Student: The target is a CYTH domain-containing protein from Streptosporangiaceae, and the binder is a nanobody.

Target sequence: MIVTYTPQGGTEETWDYKQADLTSAEAELVEDATGLTIDEFEVDLMKGRVKCKRALLWLHMRKEHPNLRFSEVDFKVGDLKTEFDREEKRELRERLEKSGLSGPQLEMALKLLADDEPDEPKPVKSPKKDSGATDA

Starting design: QVQLQESGGGLVQAGGSLRLSCAASGYTSRLSIMGWYRQAPGKEREFVAAITRKGDTSYADSVKGRFTISRDNAKNTVYLQMNSLKPEDTAVYYCAALELLLTVDRYWGQGTQVTVSS

Co-folded model of the target and the binder:
């Protein structure tokens, strides 16, 4: 899962979340904070549940702030976006094609998966280079 | 899990109109698709119309221009406005929800009978 966090007045951060990369301690922190098993957490995160997005951001912030409490994490819902990564889209596409769906509904589902966006509209972004280097 | 409750079916004369409603509970995914299928006696269940949470729609060729699907996300309710009804539209109409998560899960309503008399 690709996660993008854009705090107001701050620098945009993007990282990849994978359940398989969690340590057992991290998974337990999420389970305690959310009241969900780690598998339930992943499903609810995919559904866009705000408490699960909060836990995701919390885990990320704890890398620099190990004593940060779950209750201290707050964010504008629109500032945190999630997308399926390439592997997740491939797996879902394979499941869709094997699902028994056909015709217009399959086409709509495949298009929806290909067009998947974070919880709010994502601006079209061109690559740009921003360096402090001038003259050489 | 999603639970679906249909309403609005009935008997109508050819050329008439009906509006079907489907209320969904327990569903919140942005990658959900809601829609309608129908099954006439002795036939396979067939796609009628579908709508995404963002309002994108798809229709079977046989109903395009006559049926309109719409969605009220605040009420988790999908509507099918059926105009210019024909006897061949007679069927049990099923509300369906498709969730695109870690699995592809499809949920069905109980169905509502639509009968179009000539």
């Amino acid at each position: 899962m690709i996660v993008t966090y854009t705090p107001q007045g701050g620098t945009e951060e993007t990282w990849d979340y994978k359940q398989a990369d969690l340590t057992s301690a991290e998974a337990e922190l999420v389970e305690d904070a959310t009241g969900l098993t780690i598998d339930e957490f992943e499903v609810d995160l995919m559904k866009g549940r705000v408490k699960c997005k909060r836990a995701l951001l919390w885990l990320h912030m704890r890398k620099e702030h190990p004593n940060l409490r779950f209750s201290e994490v707050d964010f504008k819902v629109g500032d945190l976006k999630t997308e399926f990564d390439r592997e997740e889209k491939r797996e879902l596409r394979e499941r869709l094609e094997k699902s028994g769906l056909s015709g217009p509904q399959l086409e709509m589902a495949l298009k929806l998966l290909a067009d998947d966006e974070p919880d709010e509209p994502k601006p079209v972004k061109s690559p740009k280079k921003d360096s402090g280097a001038t003259d050489a | 899990q999603v639970q679906l409750q249909e309403s609005g079916g009935g008997l109508v004369q050819a050329g008439g109109s009906l509006r079907l409603s489907c209320a969904a509970s327990g569903y919140t995914s942005r990658l959900s698709i809601m829609g309608w299928y129908r099954q006439a006696p002795g036939k396979e269940r067939e796609f009628v119309a579908a709508i995404t949470r963002k309002g994108d729609t798809s229709y079977a060729d046989s109903v395009k221009g006559r049926f309109t699907i719409s969605r009220d996300n605040a009420k988790n309710t999908v509507y099918l406005q059926m105009n210019s009804l024909k006897p061949e539209d007679t069927a049990v109409y099923y509300c369906a929800a498709l969730e695109l998560l870690l699995t592809v899960d499809r949920y069905w309503g109980q169905g509502t009978q639509v009968t179009v008399s000539s």

How does this design sit?

Tutor: All structures and binding changes here are computed predictions, not observations. The binder's L31 in CDR1 lies against target F84, L112 and D116, while its I33, A50, T52 and S58 gather around target M108. In CDR3, L100 meets target L96 and A109, and the binder's L101 and L102 share target M46. This design is our first reference.

Student: What do L31→Y and L100→R do?

Tutor: Together they are predicted to be strongly deleterious. No reliable pose emerges. Both leucines occupy largely hydrophobic sites that may reject bulk or charge, but neither replacement can be blamed separately.

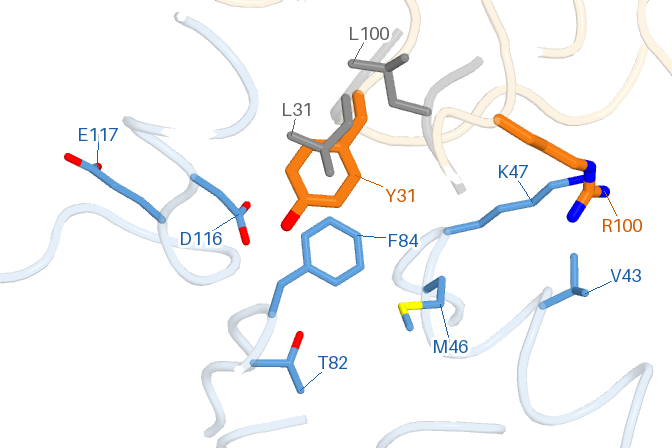
L31→Y and L100→R overlaid on the reference pose, with old side chains gray, new ones orange and target residues, including F84 and D116, blue. Here and below, any dashes link polar atoms that lie close in one sampled model; the text follows the consensus of the predictions, so the two can differ.

Student: And T57→M, in CDR2?

Tutor: It is predicted to be neutral, so the reference stays. Either side chain only grazes target M108, although the binder's S29 and T52 lose contact with target K47 and M108, respectively.

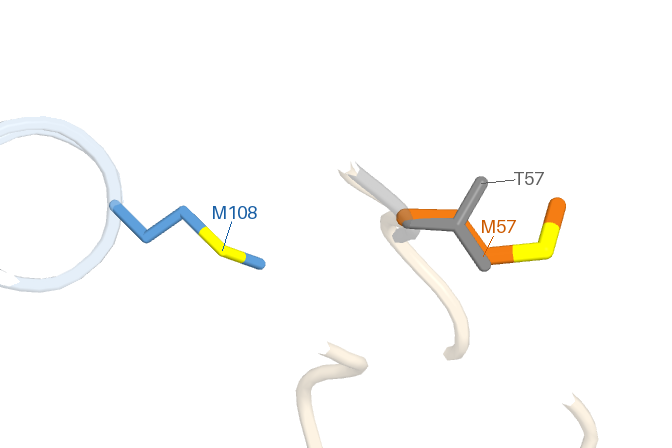
T57→M near target M108, with the old binder overlaid on the new pose.

Student: What about S29→P with L100→R?

Tutor: This design is far inferior by the score. It cannot be placed confidently. Proline may constrain CDR1 where serine meets target K47, but the recurring arginine suggests that charge is unwelcome beside target L96 and A109.

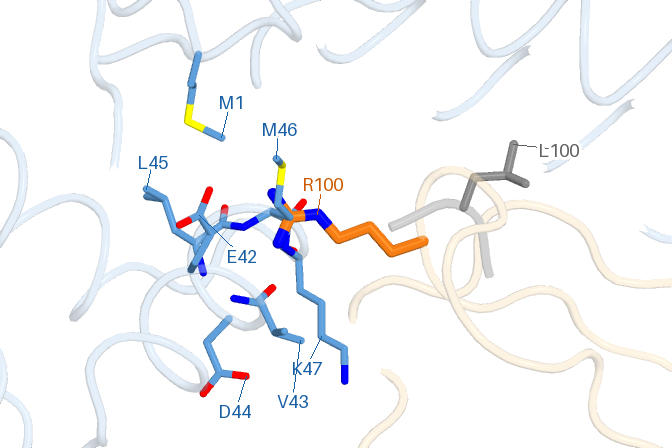
L100→R overlaid on the reference pose, with target E42 through K47.

Student: How do S29→Y and R106→L fare?

Tutor: They are expected to hurt. In the reference, these positions touch target K47 and L101, respectively. The new pose is too uncertain to explain the loss.

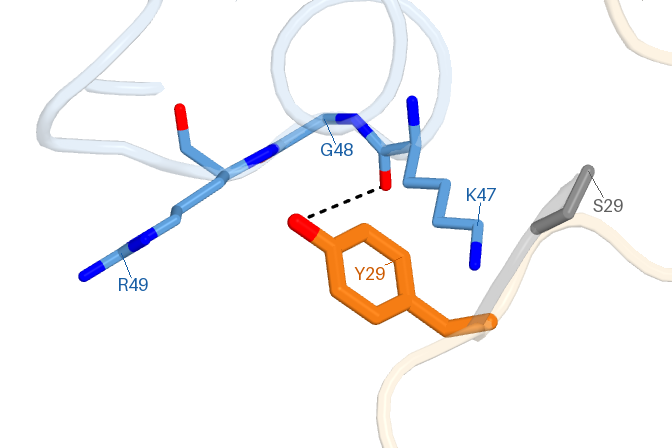
S29→Y with target K47, G48 and R49.

Student: Does the binder's L101→I change anything?

Tutor: The score is essentially level, and leucine stays. Isoleucine also rests against target M46 and K47, as seems reasonable for an equally sized hydrophobic side chain.

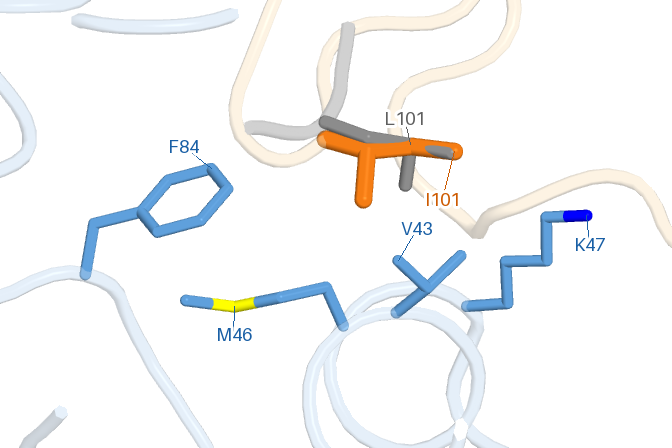
L101→I with target V43, M46, K47 and F84.

Student: What happens with S29→Y and L102→F?

Tutor: The pair is predicted to be strongly beneficial and becomes the reference. Position 29 moves from target K47 to M46. F102 keeps leucine's contacts with target E42 and M46 and its backbone hydrogen bond to R95, while also reaching V43 and F84. The binder's E99 gains a salt bridge to target K47. The rings plausibly cover this hydrophobic patch more fully, though the credit belongs to the pair.

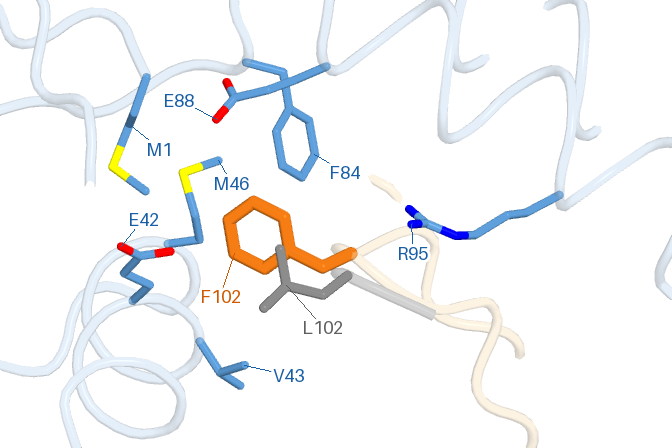
L102→F with target E42, V43, M46, F84 and R95.

Student: And V104→W?

Tutor: It is expected to hurt badly. Valine lies against target R95 and L96, whereas tryptophan leaves no dependable pose, perhaps for lack of room.

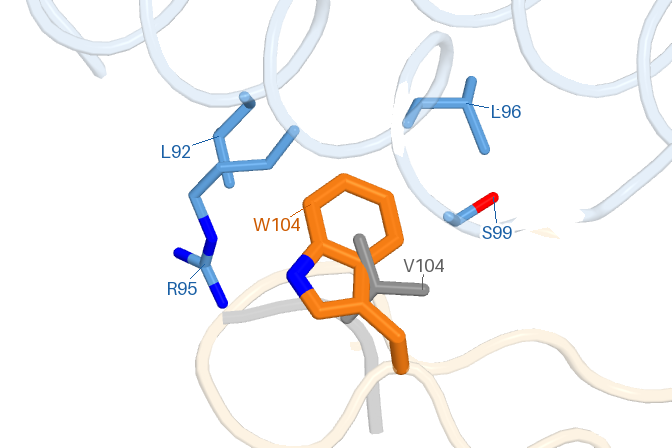
V104→W with target L92, R95, L96 and S99.

Student: What does R106→H do?

Tutor: By the score, it is far inferior. Arginine only brushes target L101, so its contacts do not explain why the histidine design lacks a convincing pose.

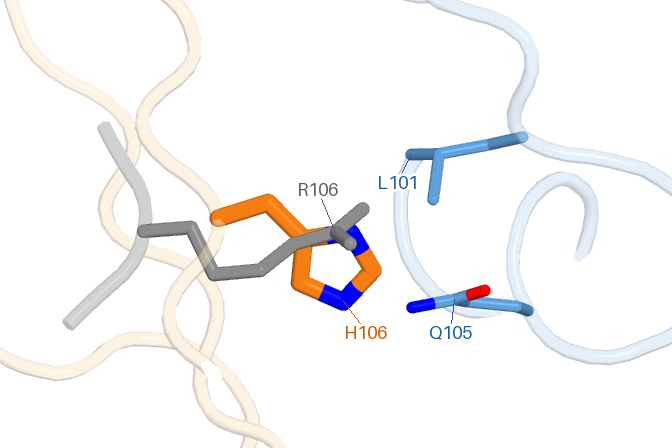
R106→H with target L101 and Q105.

Student: How about Y29→I?

Tutor: That replacement is predicted to be strongly deleterious. Isoleucine touches target K47 instead of M46. The binder also loses the E99 salt bridge and F102's contact with target F84, suggesting that tyrosine helps organize the neighboring interface.

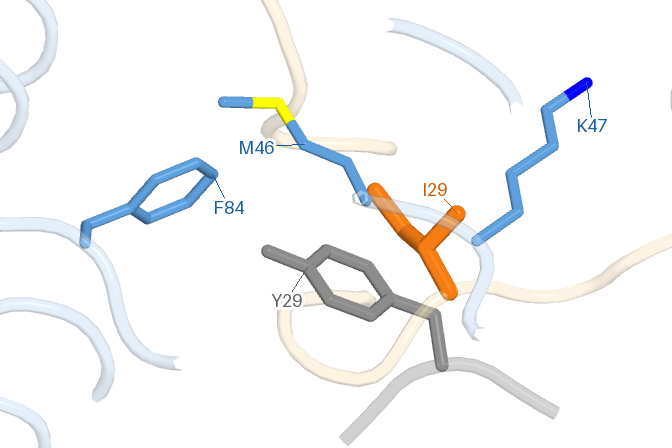
Y29→I with target M46, K47 and F84.

Student: And L101→K in the binder?

Tutor: It is expected to hurt greatly. Leucine rests against target K47, and lysine brings a second positive charge there. Repulsion is a likely cause, and again the E99 salt bridge and F102's contact with target F84 disappear.

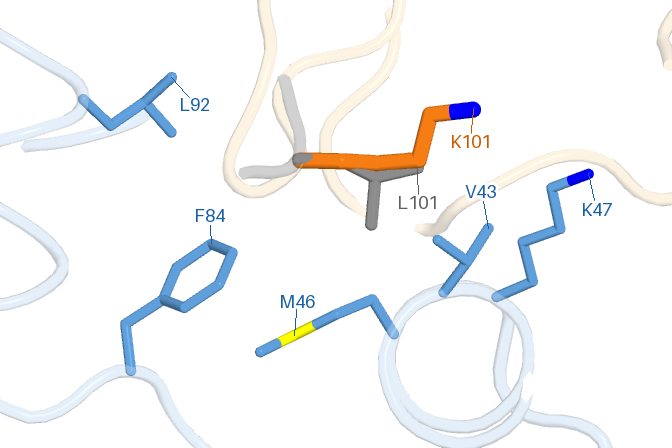
L101→K with target M46, K47 and F84.

Student: What comes of F102→W?

Tutor: This design is superior by the score and becomes the reference. Tryptophan retains the contact with target M46 and the backbone hydrogen bond to R95. It trades target V43 and F84 for E88, E91, L92 and R95, and hydrogen-bonds to E42. A broad ring with a hydrogen-bond donor seems suited to this partly hydrophobic, partly charged surface. Elsewhere, the binder's Y27 gains contact with target R49.

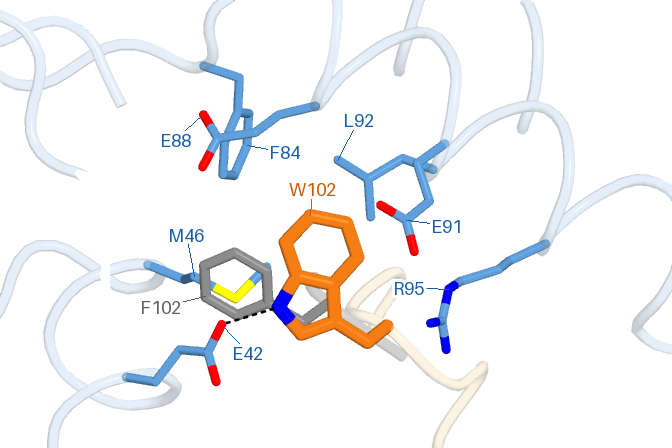
F102→W with target E42, M46, E88, E91, L92 and R95.

Student: What about Y27→Q with L100→I?

Tutor: The combination is predicted to be neutral and is not carried forward. Glutamine only skims target R49, where tyrosine rests, while isoleucine preserves leucine's contacts with target L96 and A109. Both appear tolerable, unless their effects cancel.

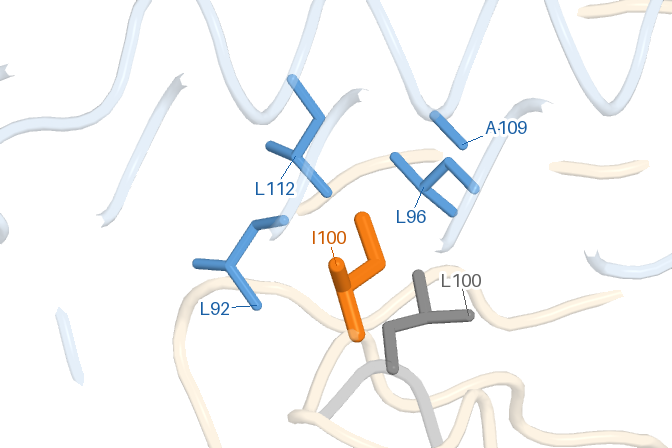
L100→I with target L92, L96, A109 and L112.

Student: And Y27→K with R30→K?

Tutor: They are inferior to the reference by the score. K27 gives up target R49 and just grazes K47. K30 keeps the salt bridge to target D116 but loses the packing there, instead reaching D119 and the backbone of E117. The pose also shifts, obscuring which replacement matters.

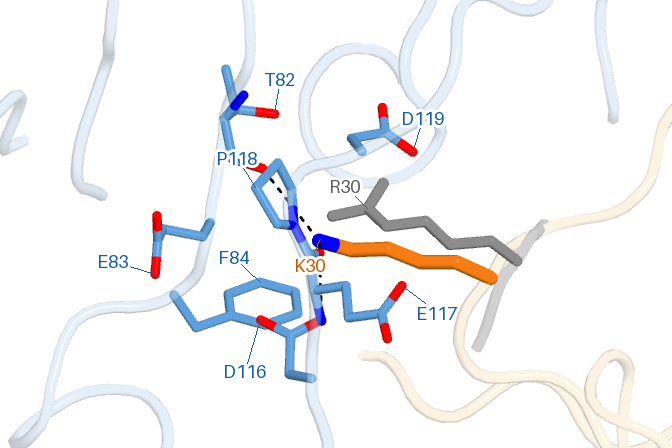
R30→K with target D116, E117 and D119, the old binder overlaid on the new pose.

Student: How do K54→R and L98→K turn out?

Tutor: They are expected to hurt severely. In the reference, K54 hydrogen-bonds to the backbone of target D115, and L98 lightly touches target L101 and Q105. Charge at 98 may be costly, but without a trustworthy pose that is conjecture.

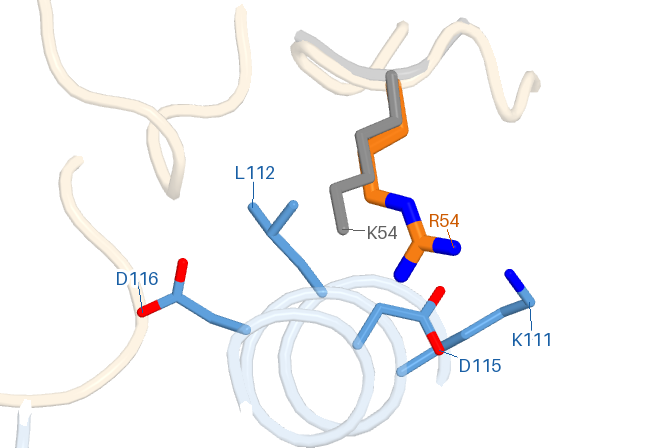
K54→R overlaid on the reference pose, with target K111, L112, D115 and D116.

Student: What about Y29→R and R106→H?

Tutor: This pair is predicted to be strongly deleterious. No pose is credible. Tyrosine lies against target M46 and K47, where arginine might be repelled, but R106→H already carries a large predicted penalty alone.

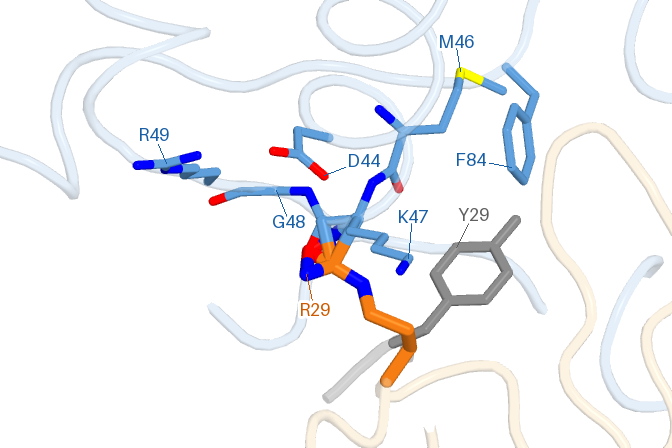
Y29→R with target M46, K47 and R49.

Student: And V104→D?

Tutor: The design is far inferior by the score. Valine now lies against target S99 and L101, while aspartate yields no reliable placement. Considering tryptophan too, this site seems to prefer something small and nonpolar.

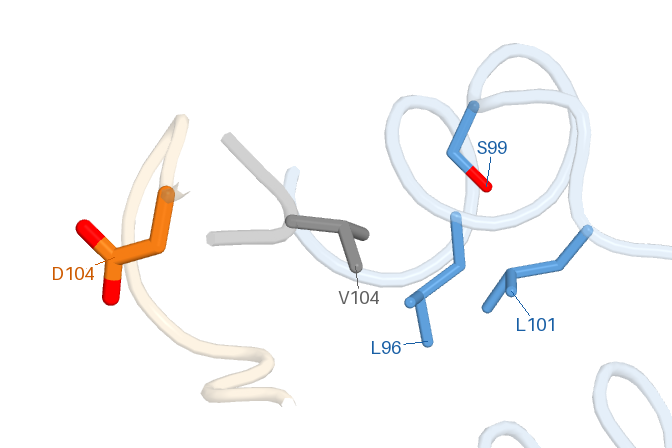
V104→D overlaid on the reference pose, with target L96, S99 and L101.

Student: What do L100→M and L101→Y do?

Tutor: They are expected to hurt greatly. Methionine keeps target L96 and A109 and adds L92, L112 and L113. Tyrosine leaves target M46 and K47 for F84 and a hydrogen bond to D116. Meanwhile, the binder loses Y29's contact with target M46, the E99 salt bridge and W102's hydrogen bond to target E42. Those losses may outweigh the added contacts.

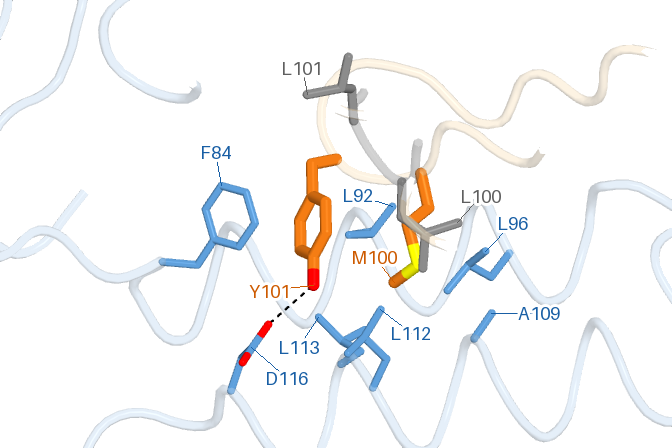
L100→M and L101→Y with target F84, L96, A109, L112 and D116.

Student: Which design is best overall?

Tutor: The one carrying S29→Y and L102→W, the latter reached through phenylalanine. It is far superior to the start by the score, and its interface is predicted with moderate confidence.

Final design: QVQLQESGGGLVQAGGSLRLSCAASGYTYRLSIMGWYRQAPGKEREFVAAITRKGDTSYADSVKGRFTISRDNAKNTVYLQMNSLKPEDTAVYYCAALELLWTVDRYWGQGTQVTVSS

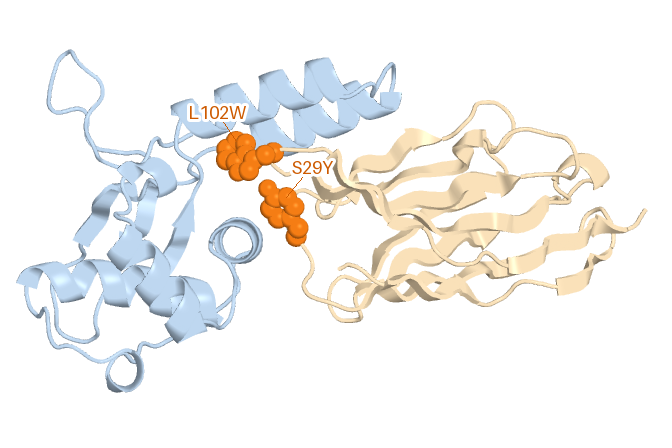
The final complex, target pale blue and binder pale orange, with S29→Y and L102→W as orange spheres.

Student: So what does this target want from a binder?

Tutor: The predictions favor aromatic side chains around target M46: tyrosine at binder position 29 and tryptophan at 102, which also hydrogen-bonds to target E42. They favor leucine or isoleucine at binder positions 100 and 101, and compact valine at 104. The binder's L31 and I33 cover hydrophobic surface, while its R30, D56 and E99 form salt bridges with target D116, K111 and K47, respectively.

They disfavor positive charge beside target K47 and, in the binder, isoleucine at 29, bulk or negative charge at 104, histidine at 106 and probably arginine at 100. Extra contacts appear to be a poor trade when they disturb the arrangement around target M46 and K47.